Q: What is the target, and where does the binder sit?

A: It is a phage tail protein from Enterobacteriaceae, possibly just one domain. The binder, an antibody Fv, covers a site formed by the target's N-terminus and parts of its strands, helices and loops. Every structure and outcome here is computed, and none rests on experiment.

Q: Here is the target sequence: MNYVYSAKNNVFFPVILLDSYKAAGWDTSDVVPVEESVQVEFTTYKKGKICTPGADGMPAWGDVPIVTPPHGDGDAVSPESLAL

The starting antibody is: VH: EVQLQESGPSLVKPSQTLSLTCSVTGDYFRNSDLSWIRKFPGNKLEYMGYITPLGLAAYHPSLKSRISITRDTSKNQYYLQLNSVTTEDTATYYCARNNLIYWGQGTSVTVSS VL: DIVLTQSPATLSVTPGDSVSLSCRASQSVSKYLHWYQQKSHESPRLLIKYASTLMSGIPSRFSGSGSGTDFTLSINSVETEDFGMYFCQQSYSDYLTFGGGTKLEIK

The two are predicted to dock like this:
Amino acid sequence: MNYVYSAKNNVFFPVILLDSYKAAGWDTSDVVPVEESVQVEFTTYKKGKICTPGADGMPAWGDVPIVTPPHGDGDAVSPESLAL
Amino acid sequence: EVQLQESGPSLVKPSQTLSLTCSVTGDYFRNSDLSWIRKFPGNKLEYMGYITPLGLAAYHPSLKSRISITRDTSKNQYYLQLNSVTTEDTATYYCARNNLIYWGQGTSVTVSS
Amino acid sequence: DIVLTQSPATLSVTPGDSVSLSCRASQSVSKYLHWYQQKSHESPRLLIKYASTLMSGIPSRFSGSGSGTDFTLSINSVETEDFGMYFCQQSYSDYLTFGGGTKLEIK
């Protein structure tokens, strides 16, 4: 499957849904194509690590924050609902 | 470890709506898509569609008019709804995580009068 | 849709034999071809990603090769636990498809 990565949003978008995300209010102006293997790597569990934007605008591994991320997954997630 | 478990009715009548639930525990893959796949009698596999971590779904074009994939993140559950079923929808239904690496055990559904 | 044609449909072997399973795509899928094993009453298990990458925990007797349209899964010295169904799957297109499967059965 074809994905793009947005460092601004720290999100992988499937290319076939990209227009749907634009319509839902996501800023897609910084997306870059990524290999499927990159998307798989950074969506696979790694103990003590979370996916974060790297200095080059590509996904990278960061350390898990002291506070556990909230469960904020309702219907389609807006950019505002990722704040915590 | 992540575990996926499908549940729902084993028998559905033609023209009715098939509704299935995928319950996910140990979800270390919350940034990956949740996919639905079915296996027909005769071992043919069909990729039905998926829902993204942000809640938008994509469907195979042949099913688009009658399929819905949704979720309830408070329960960590994912739902498949297939409208207007026929006997050709008889299959074992699976949910899968992280680009089809982790699969549920499957649930068998028969569509019959 | 990209059609994946697996052959043979059934392969009957004795434990210890070495075998090759074929998957042919209706158009190039580059390296985006994956192999699954499914035993009776179990879910599919991913064996090989991207034509040739062996997944962690999969015995080294399994290997994959090919690119483009022609792909092969090889099993050196089949063990009794290897009998079951084998499926190829492509992720090159946004509409994922599976092959029809090869049944590996005891002779």
């Amino acid at each position: 499957m074809n994905y793009v990565y947005s460092a601004k949003n720290n999100v992988f978008f499937p290319v076939i849904l990209l227009d749907s995300y634009k319509a839902a209010g996501w800023d897609t102006s910084d997306v870059v194509p990524v290999e499927e293997s990159v998307q798989v790597e950074f969506t696979t569990y790694k103990k003590g690590k979370i996916c974060t934007p790297g200095a080059d605008g590509m996904p990278a591994w960061g350390d898990v924050p002291i506070v556990t991320p909230p469960h904020g997954d309702g219907d389609a997630v807006s950019p505002e609902s990722l704040a915590l | 470890e992540v575990q996926l478990q499908e549940s729902g009715p084993s028998l559905v009548k033609p023209s009715q709506t098939l509704s299935l639930t995928c319950s996910v525990t140990g979800d270390y893959f919350r940034n990956s898509d949740l996919s639905w796949i079915r296996k027909f009698p005769g071992n043919k596999l069909e990729y039905m569609g998926y829902i993204t971590p942000l809640g938008l779904a994509a469907y195979h074009p042949s099913l688009k008019s009658r399929i819905s994939i949704t979720r309830d993140t408070s329960k960590n559950q994912y739902y498949l709804q297939l409208n207007s079923v026929t006997t050709e929808d008889t299959a074992t239904y699976y949910c899968a995580r992280n680009n089809l690496i982790y699969w549920g055990q499957g649930t068998s559904v028969t569509v019959s009068s | 849709d990209i059609v994946l044609t697996q052959s043979p449909a059934t392969l009957s072997v004795t434990p210890g034999d070495s075998v090759s399973l074929s998957c042919r795509a209706s158009q190039s899928v580059s390296k985006y071809l994956h192999w699954y094993q499914q035993k009776s009453h179990e879910s599919p298990r991913l064996l090989i990603k991207y034509a040739s990458t062996l997944m962690s925990g999969i015995p080294s007797r399994f290997s994959g090769s090919g690119s483009g349209t022609d792909f092969t899964l090889s099993i050196n010295s089949v063990e009794t636990e290897d009998f079951g169904m084998y499926f190829c799957q492509q992720s090159y297109s946004d509409y994922l498809t599976f092959g029809g499967g090869t049944k590996l059965e005891i002779k």

How do they meet?

A: Numbering runs sequentially along each chain, not by an antibody scheme, and antibody residues are marked heavy or light. Heavy CDR-H2 lies against target P14, I16, L17 and Y21, while CDR-H1 reaches target T43 to Y45. The light chain meets target M1, N2 and the acidic pair E35 and E36. Each mutant is built on and compared with the template, the best design so far.

Q: After heavy N31R with light Y92K, how well does the antibody bind?

A: Better, by prediction, so this becomes the template. In CDR-H1, heavy N31 only rests on target T43. The longer arginine keeps that contact, reaches target C51 and hydrogen-bonds to the backbone of target N10. Light 92, in CDR-L3, grazes target N2 as either residue. The arginine's reach is a plausible cause, but the pose shifts and neither replacement is tested alone.

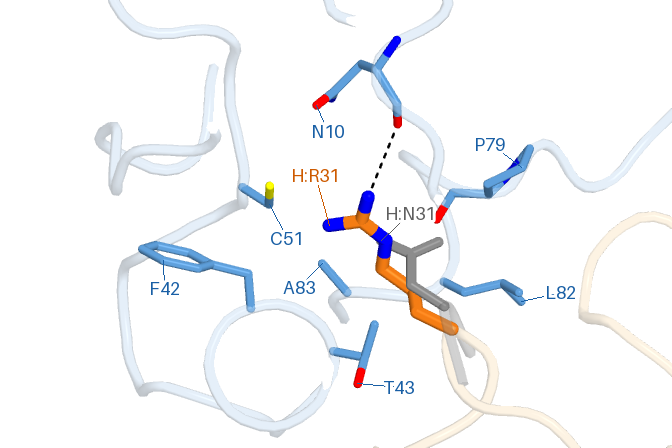
Heavy N31R near target N10, T43 and C51, with the old side chain gray, the new one orange and target residues blue. Each close-up shows one of several predicted models, with close polar atoms joined by dashes; the description keeps to bonds found in a majority of the models.

Q: Say what heavy Y50I with light Y32K does to the interaction.

A: Nothing notable is predicted, and the template stays. In CDR-H2, heavy Y50 covers target M1, P14, I16 and L17, whereas isoleucine reaches only M1. In CDR-L1, light 32 trades a hydrogen bond to target E35 and packing on E36 for a salt bridge with E35. The pose moves and other contacts come and go, so gains may offset losses.

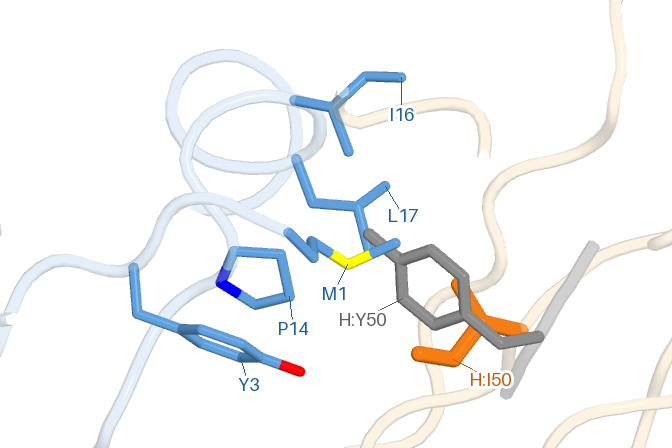
Heavy Y50I beside target M1, P14, I16 and L17.

Q: How does light Y32N alone change binding?

A: It boosts predicted binding and joins the template. The tyrosine hydrogen-bonds to target E35 and leans on E36, while the smaller asparagine only brushes E36. Contact is lost, so the contacts do not explain the gain.

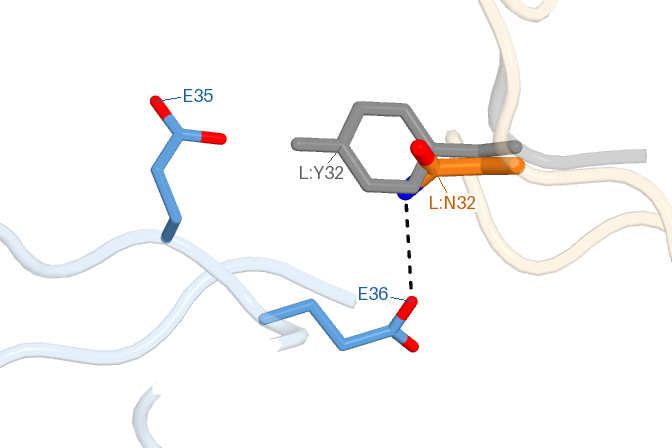
Light Y32N next to target E35 and E36.

Q: Does binding get worse or better with light S91P?

A: Worse, the prediction says, so serine stays. This CDR-L3 residue makes a backbone-to-backbone hydrogen bond with target M1 and another hydrogen bond to target E36. Proline keeps the first but, lacking a hydroxyl, can only press against E36. Losing that bond probably costs more than a new contact between light Y95 and target I16 returns.

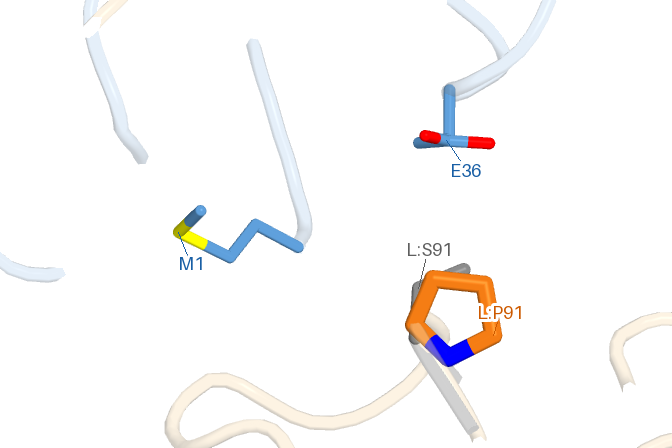
Light S91P with target M1 and E36.

Q: How well does the light M55E mutant bind?

A: About as well as the template, by prediction, so it is not kept. Neither methionine nor glutamate at this CDR-L2 position touches the target steadily, which may be why the added charge goes unnoticed.

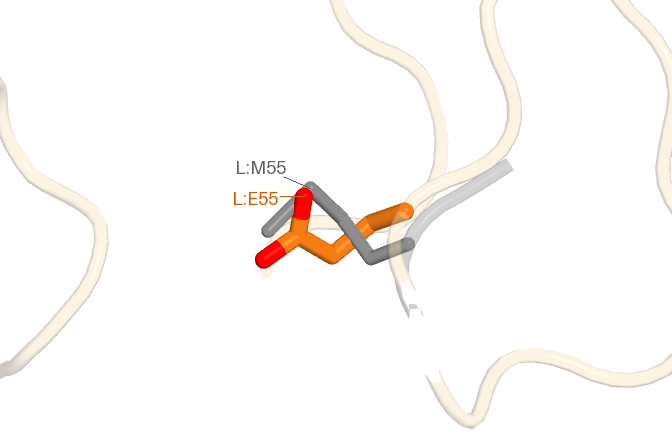
Light M55E, with no target residue close enough to draw.

Q: What does heavy L54F do to the interaction?

A: The modelled interaction holds, and the template keeps leucine. Both side chains sit against target V11, Y21 and W26. This nonpolar patch seems to accept a ring at this CDR-H2 position without rewarding the extra bulk.

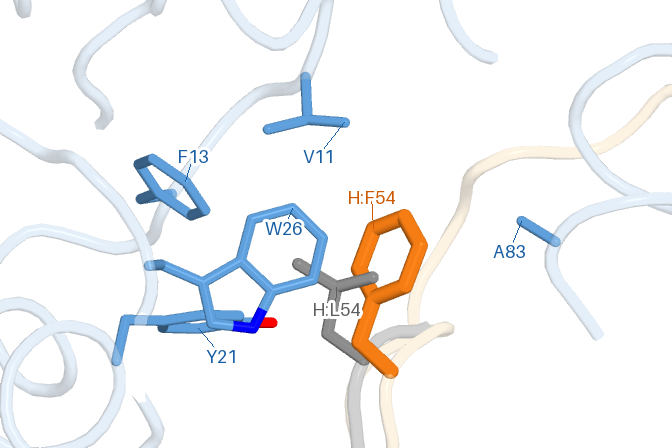
Heavy L54F among target V11, F13, Y21 and W26.

Q: Explain briefly how heavy S32G with light K31S changes binding.

A: It leaves predicted binding about as is, and neither is carried forward. Heavy 32, in CDR-H1, skims target T43 before and after, and light 31, in CDR-L1, has no lasting contact either way. The pose shifts: heavy F29 leaves target T44 for target I50 and V64, and heavy N98 moves its hydrogen bond from target T44 to the T43 backbone. These exchanges appear to balance.

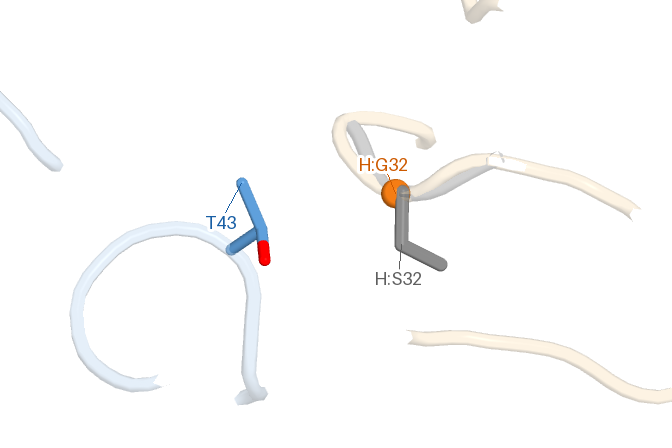
Heavy S32G beside target T43.

Q: Is binding worse or better with heavy Y50D?

A: Far worse in the prediction, and it is dropped. The template's tyrosine lies on target M1, P14 and L17. With aspartate, the antibody cannot be placed reliably, so there are no new contacts to read. A short, charged side chain probably suits this greasy surface poorly, whereas the isoleucine tolerated earlier is at least hydrophobic.

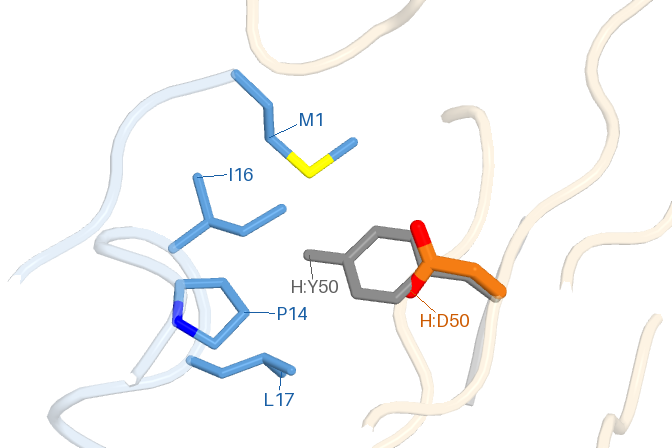
Heavy Y50D laid onto the template's pose, near target M1, P14, I16 and L17.

Q: After heavy L54P, how well does the antibody bind?

A: Much as before, according to the prediction, so leucine remains. Proline touches the same target residues, V11, Y21 and W26. Nearby, the backbone of heavy L56 gains a hydrogen bond to target Y21, and heavy Y50 loses touch with target L17. With three residues faring alike, nonpolar character may matter more here than shape.

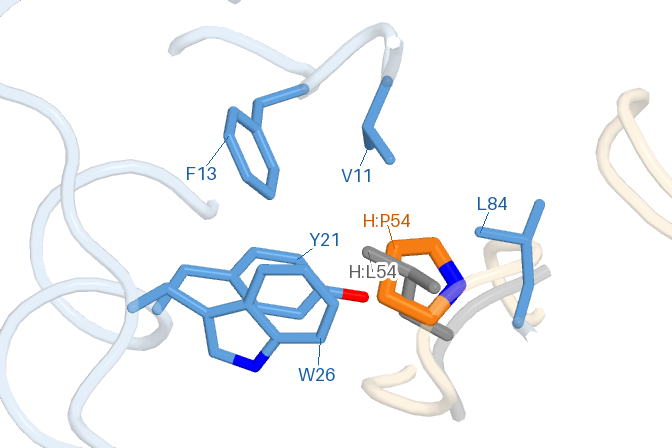
Heavy L54P among target V11, F13, Y21 and W26.

Q: Say what heavy T52E does to the interaction.

A: It is predicted to loosen it greatly, and threonine stays. In CDR-H2, heavy T52 nestles against target P14 and hydrogen-bonds to target Y21. Glutamate still bonds to Y21 and lies against it, but gives up P14. The likely trouble is a longer, charged side chain in a largely nonpolar spot.

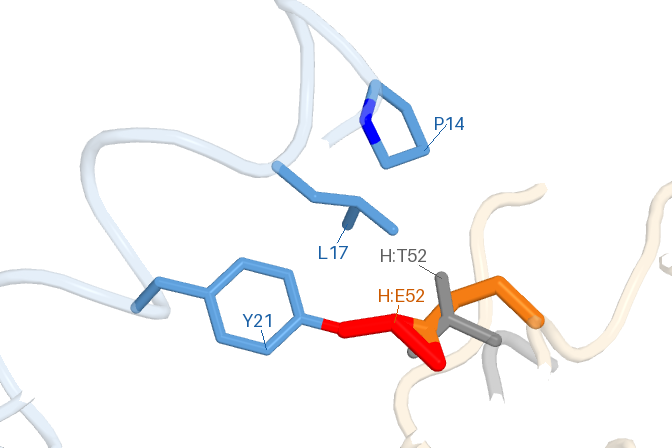
Heavy T52E with target P14, L17 and Y21.

Q: How does heavy T52Y with heavy A58D change binding?

A: It erodes predicted binding severely, and both are discarded. In the template, heavy T52 meets target P14 and Y21, and heavy A58, also in CDR-H2, touches target L17. The mutant has no trustworthy placement. Tyrosine may be too bulky, or aspartate may put charge against the leucine, but their effects cannot be separated.

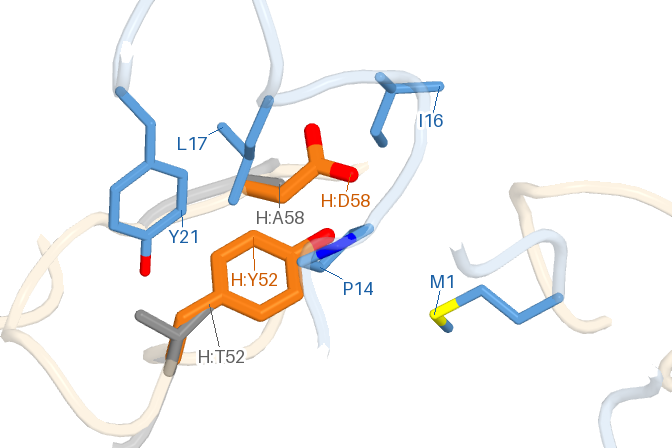
Heavy T52Y/A58D laid onto the template's pose, near target P14, I16, L17 and Y21.

Q: Does heavy S32D make binding worse or better?

A: Neither, by prediction, and the template is unchanged. Aspartate, like serine, makes only glancing contact with target T43, though heavy F29 slips off target T44. Together with the glycine result, this suggests that little depends on this side chain.

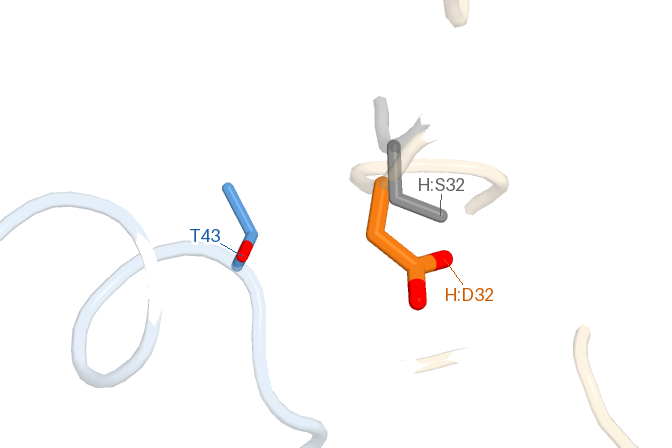
Heavy S32D beside target T43.

Q: After light N32R/S91D, how well does the antibody bind?

A: Far less well, by prediction, so the pair is dropped. In the template, light N32 brushes target E36, and light S91 hydrogen-bonds to target E36 and M1. No dependable pose emerges for the mutant. Arginine might suit an acidic neighbour and aspartate might be repelled by it, but this pair alone cannot assign the loss.

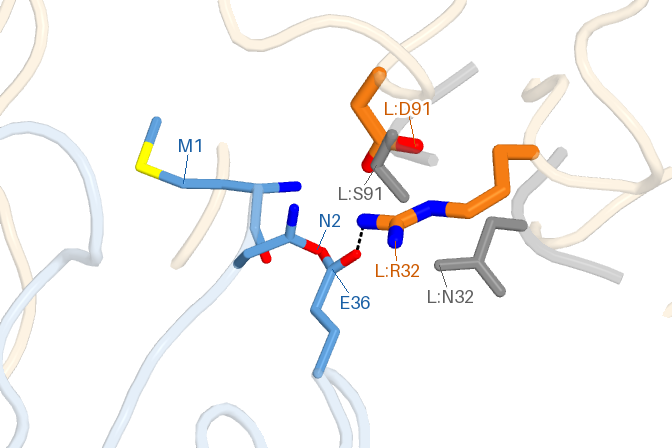
Light N32R/S91D near target M1, N2 and E36.

Q: What does light S91D do on its own?

A: It sharply loosens the modelled interaction and is not kept. The backbone bond with target M1 survives, but a negative charge now sits near target E36 in place of serine's hydrogen bond. Light Y50 loses its bond to E36 too. Repulsion is the likely cause, and this replacement could account for the previous loss without the arginine.

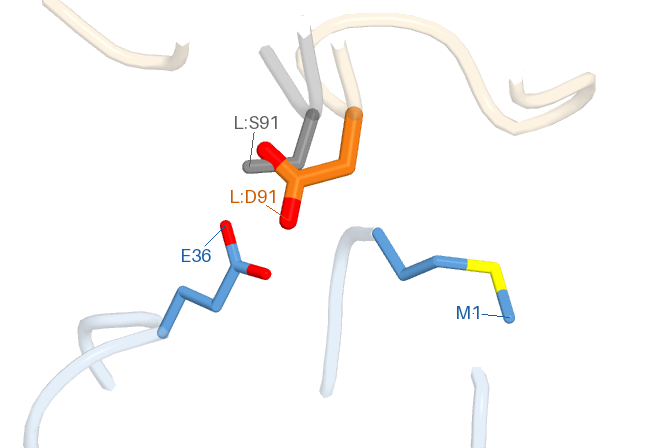
Light S91D with target M1 and E36.

Q: Explain how heavy Y50N/A58S changes binding.

A: It erodes predicted binding, so the template stands. Asparagine loses the tyrosine's hold on target M1, P14 and L17, while serine keeps alanine's contact with target L17 and adds I16. The pose shifts, with heavy N99 gaining hydrogen bonds to target Y3 and Q39, and heavy D33 and light D94 losing bonds to target Y3 and N2, respectively. Lost hydrophobic cover would fit the aspartate result at heavy 50, though serine may contribute.

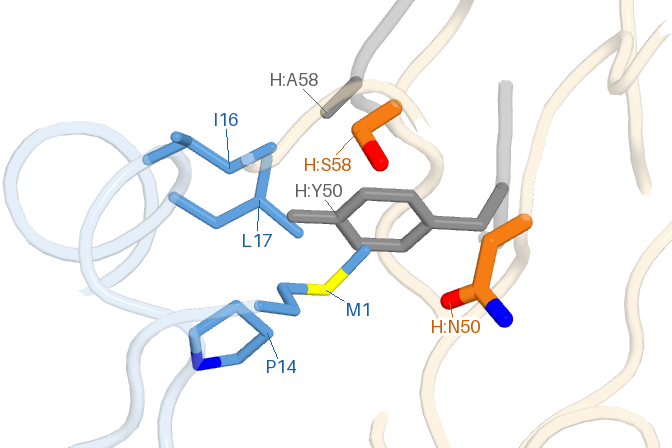
Heavy Y50N/A58S beside target M1, P14, I16 and L17.

Q: Is binding worse or better with light Y50N?

A: Worse, as predicted for this mutant, and tyrosine stays. In CDR-L2, light Y50 hydrogen-bonds to target E36 and lies against E36 and S37. Asparagine hardly reaches E36, so it is probably too short to supply either the bond or the packing.

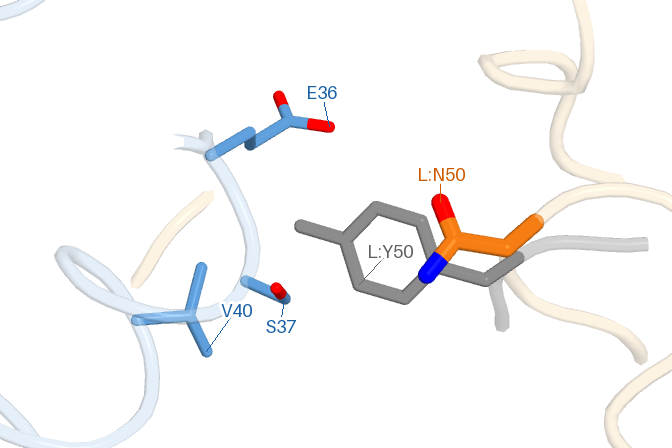
Light Y50N near target E36, S37 and V40.

Q: Which design is best overall?

A: The one with heavy N31R and light Y32N/Y92K. It is predicted to bind far better than the start, although confidence in its modelled interface is only moderate.

Its sequence is: VH: EVQLQESGPSLVKPSQTLSLTCSVTGDYFRRSDLSWIRKFPGNKLEYMGYITPLGLAAYHPSLKSRISITRDTSKNQYYLQLNSVTTEDTATYYCARNNLIYWGQGTSVTVSS VL: DIVLTQSPATLSVTPGDSVSLSCRASQSVSKNLHWYQQKSHESPRLLIKYASTLMSGIPSRFSGSGSGTDFTLSINSVETEDFGMYFCQQSKSDYLTFGGGTKLEIK

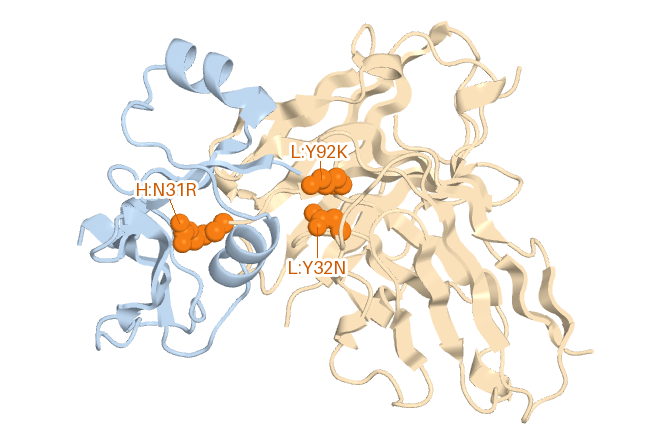
The final complex, with the target pale blue, the antibody pale orange and side chains that differ from the start as orange spheres.

Q: What does this target want from a binder?

A: The predictions favor nonpolar cover over target M1, P14 and L17, supplied by tyrosine at heavy 50, with a compact threonine at heavy 52 bonding to target Y21. Heavy 54 accepts leucine, phenylalanine or proline against target V11, Y21 and W26. Around target E36, they favor neutral hydrogen-bond donors of suitable length, serine at light 91 and tyrosine at light 50, while asparagine does better than tyrosine at light 32. Arginine at heavy 31, reaching the target N10 backbone, is favored in company with lysine at light 92.

Heavy Y28, F29, D33, L56, N98 and N99 and light D94 and L96 also make contacts, but their preferences are untested. Heavy 32 and light 31 and 55 look permissive. The predictions argue against short polar residues at heavy or light 50, proline at light 91, and above all negative charge at heavy 50, heavy 52 or light 91.